# Minibinder mutations against a Clostridiaceae putative nucleotidyltransferase

The target is a putative nucleotidyltransferase from Clostridiaceae.

Target sequence: MQDYVLNEIKEIAIKYEVEKVVLFGSRARGDHSETSDYDIAIFEKDLSLISKTLLCSDIEEIHTLKKIDVVFVNKDLNDKVMENIKNEGVVIYEQARNQTD

Starting minibinder sequence: SNEYEQAKIEALMIIARGYLKEGYSKKQIKKPFEEISDDDLKEIAEDEGLDFKIALEAKKEIVNQ

Structure prediction before any mutation:
Amino acid sequence: MQDYVLNEIKEIAIKYEVEKVVLFGSRARGDHSETSDYDIAIFEKDLSLISKTLLCSDIEEIHTLKKIDVVFVNKDLNDKVMENIKNEGVVIYEQARNQTD
Amino acid sequence: SNEYEQAKIEALMIIARGYLKEGYSKKQIKKPFEEISDDDLKEIAEDEGLDFKIALEAKKEIVNQ
Repeated sequence: MQDYVLNEIKEIAIKYEVEKVVLFGSRARGDHSETSDYDIAIFEKDLSLISKTLLCSDIEEIHTLKKIDVVFVNKDLNDKVMENIKNEGVVIYEQARNQTD
Repeated sequence: SNEYEQAKIEALMIIARGYLKEGYSKKQIKKPFEEISDDDLKEIAEDEGLDFKIALEAKKEIVNQ
């Protein structure tokens, strides 16, 4: 991974033990500009509200002027947003699954 | 809704930034949320342009977990 912002997001994902991080939107499609936002989907199961808040705080501390838009994927996520993630998303981080599955 | 959840996170993040400036660590950040009165929370919400009902619901969720 050669994008500084995405590398920083990966490190944060490891810290908070999220299940998966997906880049979507224009940067995932490849039709972005250098100034385009980062659209980030976070898949997690059991993060508390305060943990989600601190995760977002850590993302805001990344040394960049670019906007990073974060969504947490759950059952109530808008169907159009979920389709965009599925159709164009690029997985930038995913936990190794337990071998005892 | 997801938009409502995002609004709660945004409100908490703005308020937490204030607590971090006061000297709370991220590891201890839940404590001032548990201790803040409803009246003080309302004042912060008004000062920051936040919806007080959303901020209050977010605080209640943290306290009741």

Every structure and outcome described here is a computational prediction, not an experimental measurement.

Design 1. L12Y is predicted to be strongly deleterious. In the starting sequence, L12 sits on the binder's first helix and rests against L49 and T53 of the target. With tyrosine there, the model cannot place the binder with confidence. Leucine suits a patch formed by another leucine and a threonine methyl group, and a rigid ring tipped with a hydroxyl is probably too large for the same space. The starting sequence remains the parent.

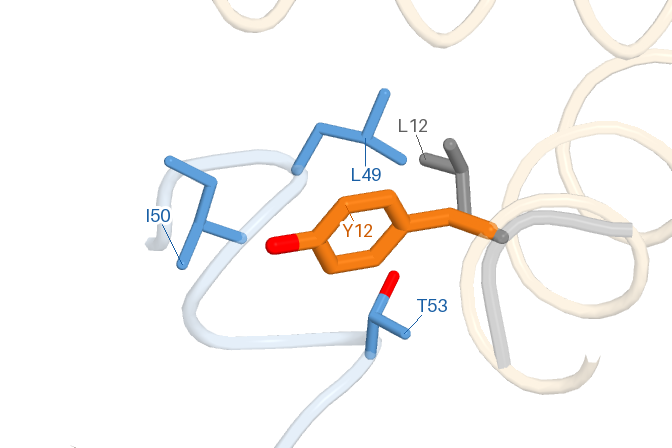
L12Y beside target residues L49, I50 and T53, with the old side chain in gray, the new one in orange and the target's residues in blue. Dashes in these pictures mark polar contacts in a single prediction; the text goes by what most predictions agree on, which may be fewer bonds.

Design 2. P32K scores above the parent sequence. Position 32 is in the binder's second helix, and neither proline nor lysine makes a lasting contact with the target. The changes appear elsewhere: binder K30 now meets target I50, and binder Q65 lies against target S48 and hydrogen bonds to the backbone of L49. Binder K26 and I29 give up their contacts with target L54 and I50, respectively. Proline lacks the backbone NH that a helix uses for hydrogen bonding, so replacing it may let this helix settle into a better shape. P32K is carried forward into the parent sequence.

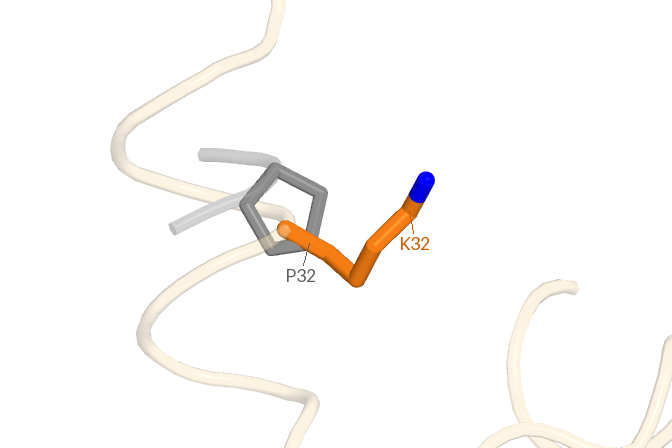
P32K, with no target residue near enough to be drawn.

Design 3. L12K is expected to reduce affinity sharply. The binder's leucine covers target L49 and T53, whereas the lysine design has no reliable bound arrangement. Lysine has a long carbon chain, but it is unbranched and ends in a charge that is costly to remove from water. That seems a poor match for this largely nonpolar patch, and L12 stays.

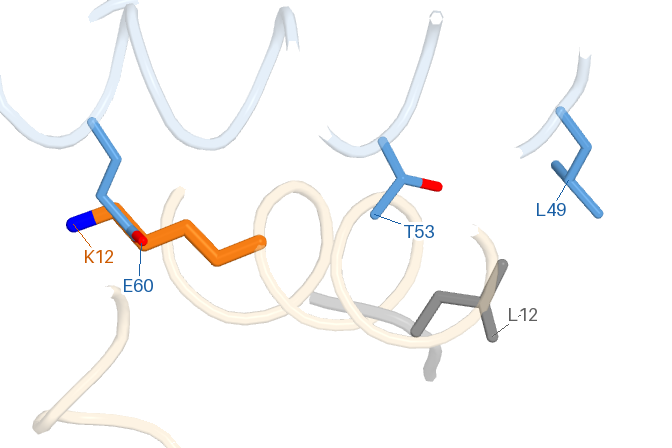
L12K laid onto the earlier design's pose, with target L49, T53 and E60.

Design 4. With I9D, predicted affinity is far lower. I9, on the binder's first helix, nestles among target C56, F72 and the side chain of K52. Aspartate leaves the model unsure where the binder belongs. A salt bridge to K52 might look possible, but the mutation removes hydrocarbon surface and puts a charge beside an aromatic ring and a cysteine, which probably costs more than any pairing could return. The mutation is dropped.

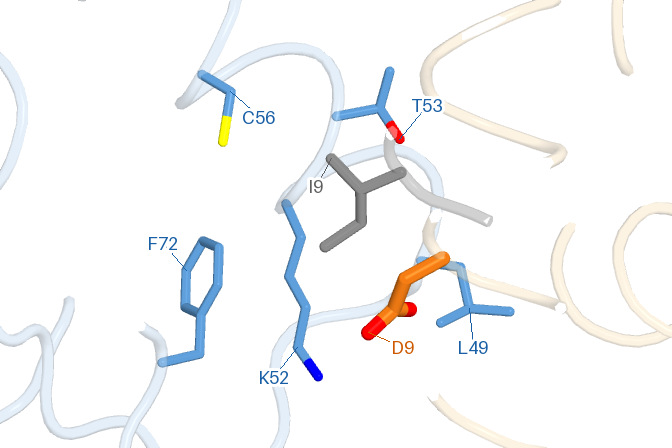
I9D near target L49, K52, T53, C56 and F72.

Design 5. K26A scores far below the parent sequence. From the second helix, binder K26 forms salt bridges with target D58 and E61. Alanine has neither the reach nor the charge to do so, and no dependable complex emerges. This suggests that pairing with the acidic part of the target helix is important for holding the binder in place. K26 is retained.

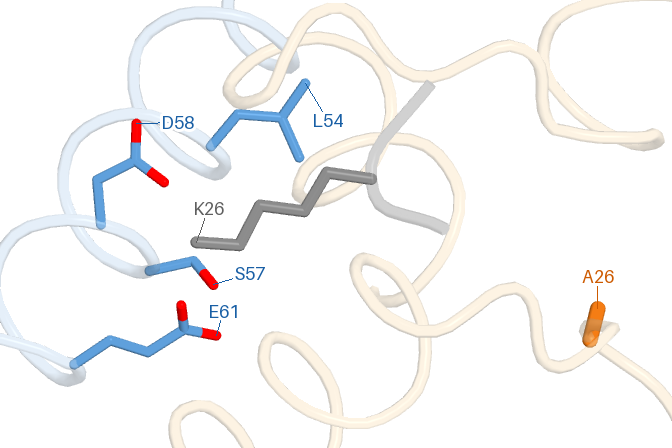
K26A superimposed on the earlier design's pose, with target L54, S57, D58 and E61.

Design 6. L12N is predicted to be deleterious. Where leucine touches both L49 and T53 of the target, asparagine keeps only T53, although binder K26 regains its contact with target L54. The penalty is milder than for tyrosine or lysine, perhaps because asparagine is uncharged and close to leucine in size. Its polar amide still makes a poor partner for L49, so the parent sequence keeps its leucine.

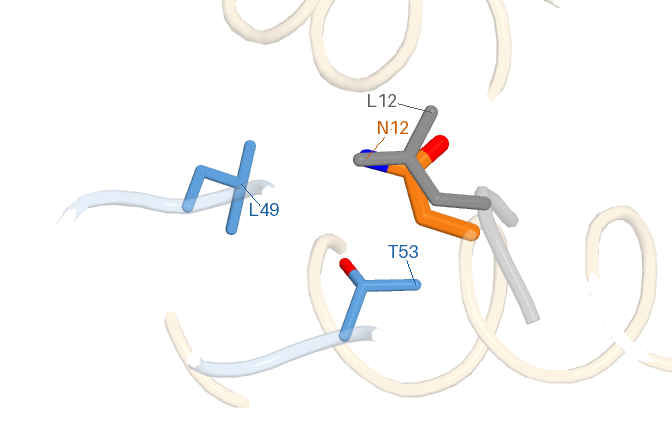
L12N next to target L49 and T53.

Design 7. A16Q is expected to enhance affinity. A16 lies on the binder's first helix and makes no consistent contact with the target, while the longer glutamine reaches target S57 and forms a hydrogen bond. Binder K26 also picks up target L54, and binder I9 loses target C56. The likely benefit is that a previously idle position now engages the target. A16Q joins P32K in the parent sequence.

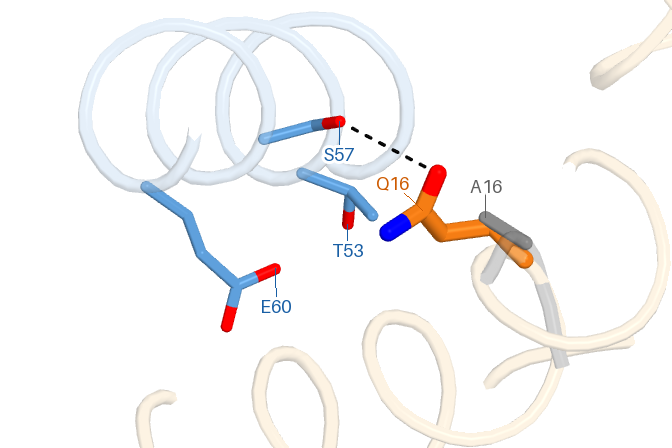
A16Q with target T53, S57 and E60.

Design 8. I9N is predicted to be highly deleterious. In the current parent, binder I9 leans on target K52 and F72, and with asparagine the binder has no well-defined position. Since this neutral side chain also brings a large penalty, charge alone is unlikely to explain the aspartate result. Both mutations replace a branched hydrocarbon with a polar group, which points to the loss of nonpolar packing. I9 stays.

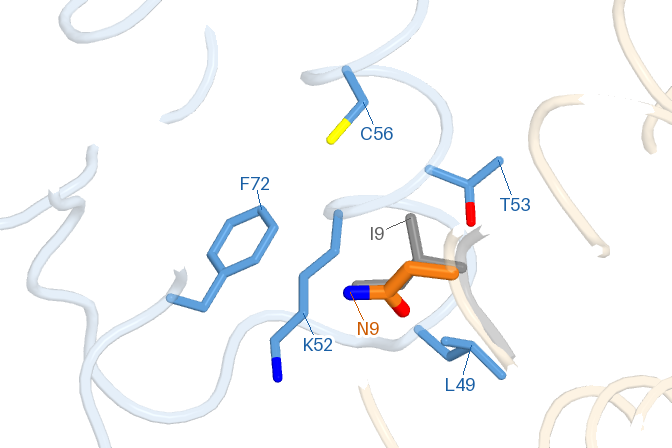
I9N overlaid on the earlier design's pose, with target L49, K52, T53, C56 and F72.

Design 9. Predicted affinity is much lower with K26Y. The parent's lysine touches target L54, hydrogen bonds to S57 and forms salt bridges with D58 and E61. Tyrosine keeps L54 and hydrogen bonds to target E61, but loses the salt bridges and the bond to S57. Contacts along the first helix change too: binder Q6 bonds to the backbone of target V70 and binder I9 gains target L49 and C56, while binder N2 loses target N74 and D76 and binder M13 loses target T53. Taken with K26A, this suggests that the site needs a positive charge, for which a neutral hydrogen bond is no substitute. The parent sequence is unchanged.

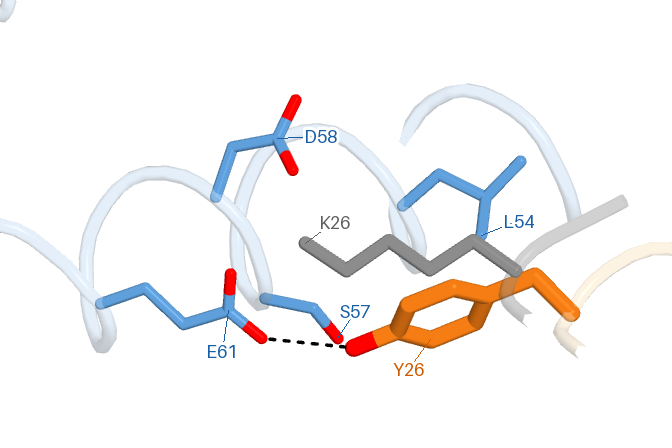
K26Y among target L54, S57, D58 and E61.

Design 10. Q16N is predicted to be neutral. Asparagine is one methylene shorter than glutamine, yet it makes the same hydrogen bond to target S57. Either amide can evidently reach the serine, so this binder position appears to allow some variation in length. With no clear gain, the parent sequence keeps Q16.

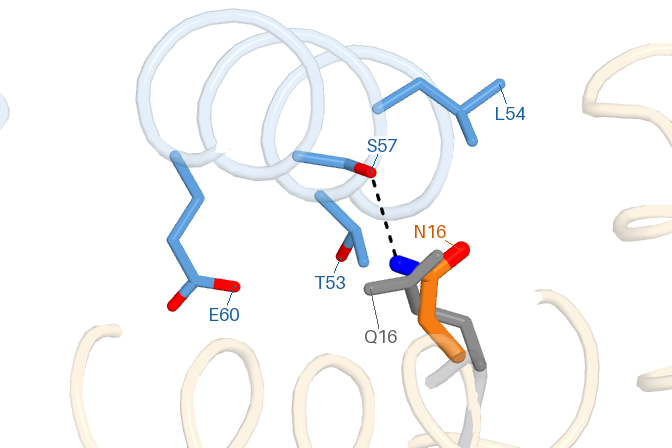
Q16N with target T53, L54, S57 and E60.

Design 11. M13Y scores well below the parent sequence. M13, in the binder's first helix, lies across target T53, C56, S57 and E60. The tyrosine design yields no trustworthy placement of the binder. Methionine is slender and flexible and can follow the surface between turns of the target helix, whereas a broad, stiff ring probably cannot. The mutation is not kept.

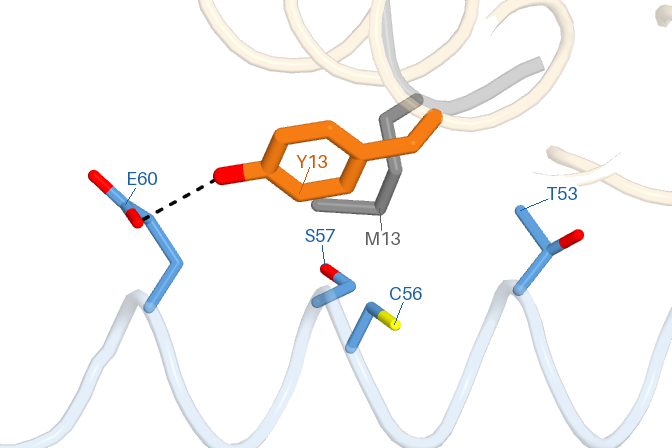
M13Y facing target T53, C56, S57 and E60.

Design 12. S1H is expected to reduce affinity. The serine at the binder's N-terminus only grazes target D76, and histidine instead rests on target L77. Alongside that new contact, the neighbouring binder residue N2 loses its hydrogen bonds to target N74 and the F72 backbone, as well as its contact with D76. The larger side chain may displace the start of the helix, trading well-directed polar interactions for a less useful contact. S1 remains.

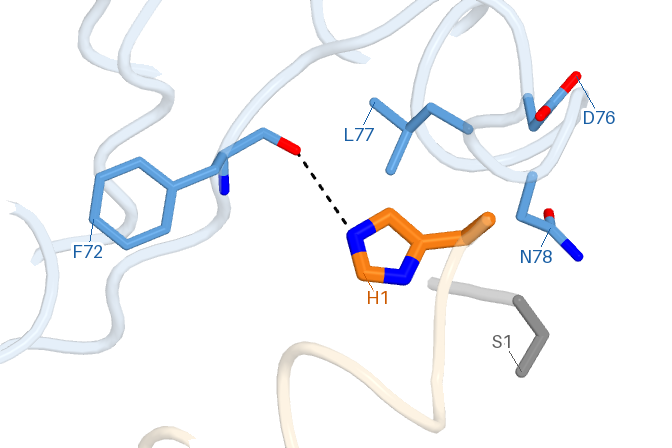
S1H with target F72, D76, L77 and N78, the old binder laid onto the new pose.

Design 13. Q16L is predicted to be beneficial. The glutamine's hydrogen bond to target S57 gives way to leucine lying against the same residue, and binder M13 no longer touches target E60. The hydrogen bond is therefore dispensable. Glutamine, asparagine and leucine all reach S57 where alanine does not, so filling this space seems to be what helps. Leucine may do it best because it favors a helix and has no polar group to strip of water. The parent sequence now carries L16 and K32.

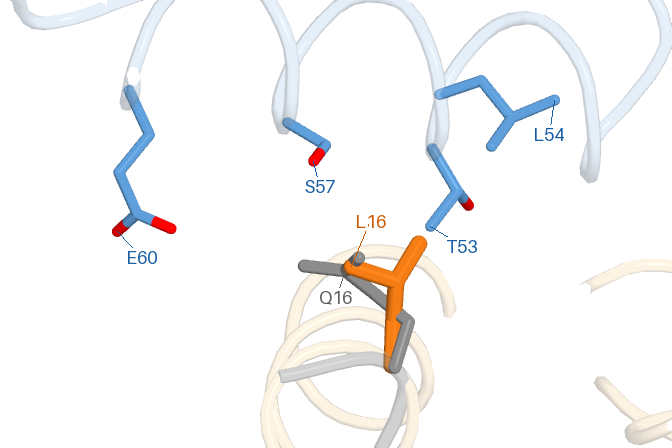
Q16L with target T53, L54, S57 and E60.

Design 14. M13F is expected to reduce affinity substantially. Methionine in this parent touches target T53, C56 and S57, while phenylalanine keeps C56 and S57 but exchanges T53 for E60. Binder L16 takes up the T53 contact, and binder I29 loses target L54. These modest changes do not by themselves explain so large a drop. Because phenylalanine lacks tyrosine's hydroxyl and still fares poorly, the bulk and rigidity of the ring are the likelier problem in both designs. M13 is retained.

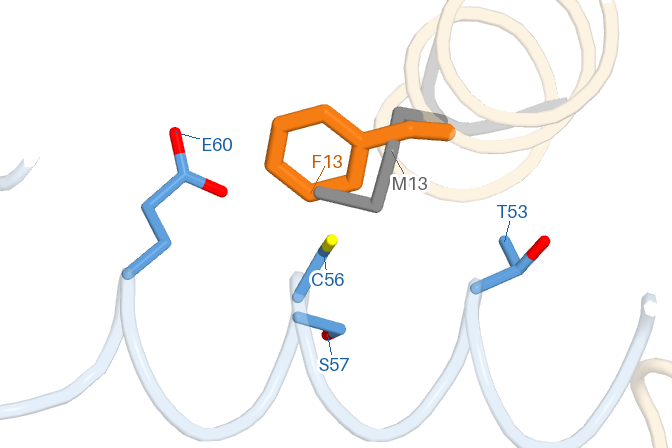
M13F against target T53, C56, S57 and E60.

Design 15. I9Y gives a far lower predicted affinity. The binder's isoleucine fits against target K52 and F72, but with tyrosine the model finds no convincing way to dock the binder. An aromatic ring could in principle stack with F72, yet there may be no room for it here. Together with aspartate and asparagine, this result suggests that position 9 needs a side chain that is both nonpolar and compact. The parent keeps I9.

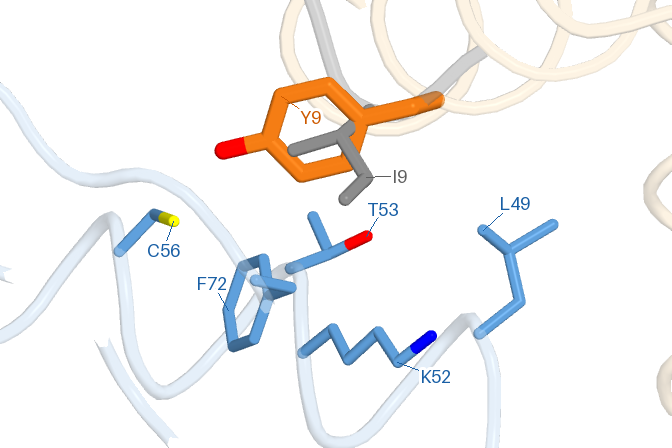
I9Y near target L49, K52, T53, C56 and F72.

Design 16. A58P is predicted to be severely deleterious. A58, in the binder's fourth helix, only brushes target L49. In the mutant the binder shifts on the target, and the proline meets L65 and K67 instead. Binder E5, I9 and K30 gain nonpolar contacts with target K52, L49 and L54, respectively, but binder N2 loses its hold on the F72 backbone, D76 and L77. Proline probably distorts the helix and alters how the whole binder sits, the converse of removing one at position 32. The mutation is discarded.

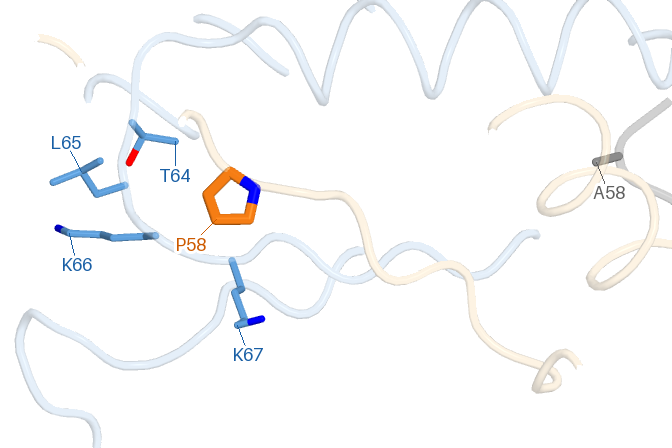
A58P with target T64, L65, K66 and K67, the old binder laid onto the new pose.

Design 17. F33W scores below the parent sequence. F33, on the binder's second helix, rests against target I50, and tryptophan makes no persistent contact with the target at all. Binder L16 and I29 also lose target S57 and L54, respectively. The larger indole may not fit where the phenyl ring does, disturbing its neighbours without adding useful surface. F33 stays.

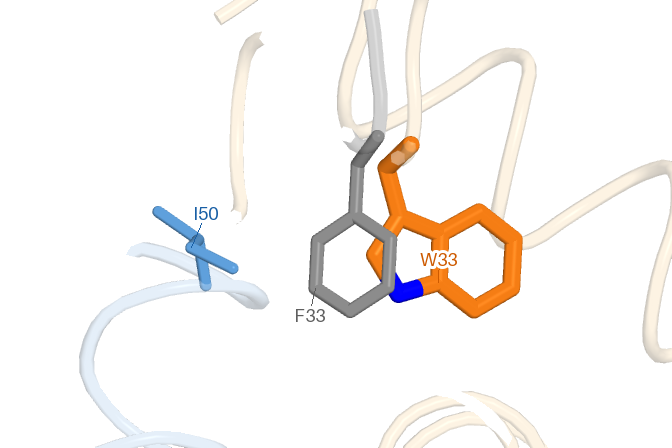
F33W beside target I50.

Design 18. E61W is expected to reduce affinity greatly. The binder's E61, on its fourth helix, lies against target L49, and tryptophan keeps that contact while adding S48. Binder M13 regains target E60, and binder I29 loses target L54. The contacts offer no clear reason for the size of the penalty, though a bulky ring may be hard to accommodate at this edge of the interface. The parent sequence keeps its glutamate.

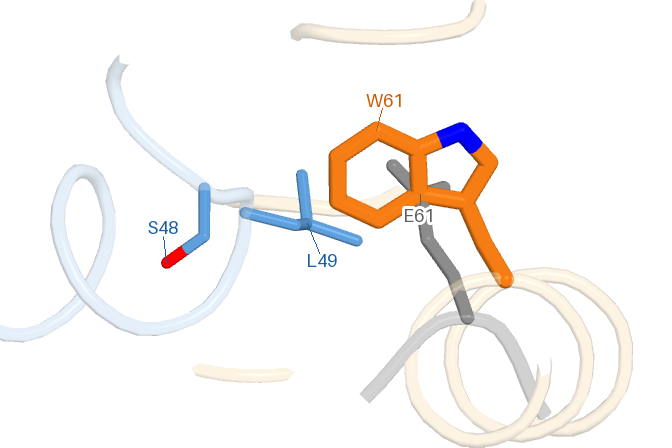
E61W next to target S48 and L49.

The best design overall is design 13, which is A16L/P32K relative to the start. It scores far above the starting sequence, and its interface is predicted with confidence.

Final minibinder sequence: SNEYEQAKIEALMIILRGYLKEGYSKKQIKKKFEEISDDDLKEIAEDEGLDFKIALEAKKEIVNQ

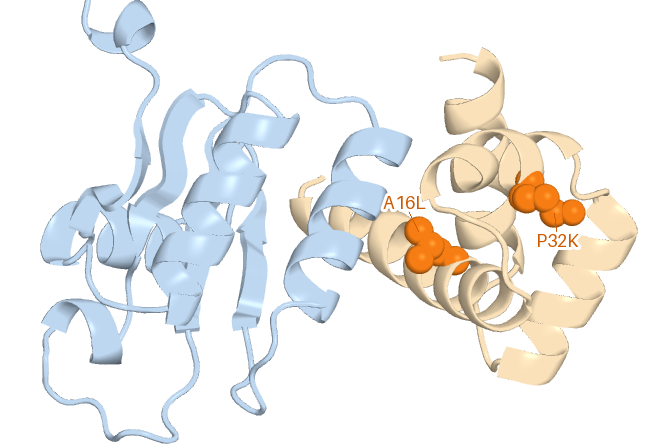
The whole final complex, with the target in pale blue, the binder in pale orange and the side chains that differ from the start as orange spheres.

The predictions favor a binder that lays fitted nonpolar side chains along the target helix running from L49 to E61. On the binder's first helix, that means isoleucine at 9 against target K52 and F72, leucine at 12 against L49 and T53, and flexible methionine at 13 across T53, C56 and S57. Position 16 benefits from reaching target S57, with leucine preferred to either amide. On the second helix, position 26 needs a long, positively charged side chain for target D58 and E61, and phenylalanine suits target I50 better than tryptophan at 33.

Around this core, binder N2 hydrogen bonds to target N74 and the F72 backbone, and binder E5 and R17 form salt bridges with target K52 and E60. Binder I29 covers target L54, K30 and I62 meet I50, and K8, E61 and Q65 gather around L49. Of these supporting positions only 61 is mutated here, so the importance of the others is inferred from the modelled structure.

The predictions disfavor polar or charged residues at binder positions 9 and 12, aromatic rings at 9, 12 and 13, loss of the charge at 26, tryptophan at 33 or 61, and histidine at 1, where it appears to unseat N2. They also favor keeping proline out of the binder's helices at 32 and 58, even though these positions make little or no direct contact with the target in the best design.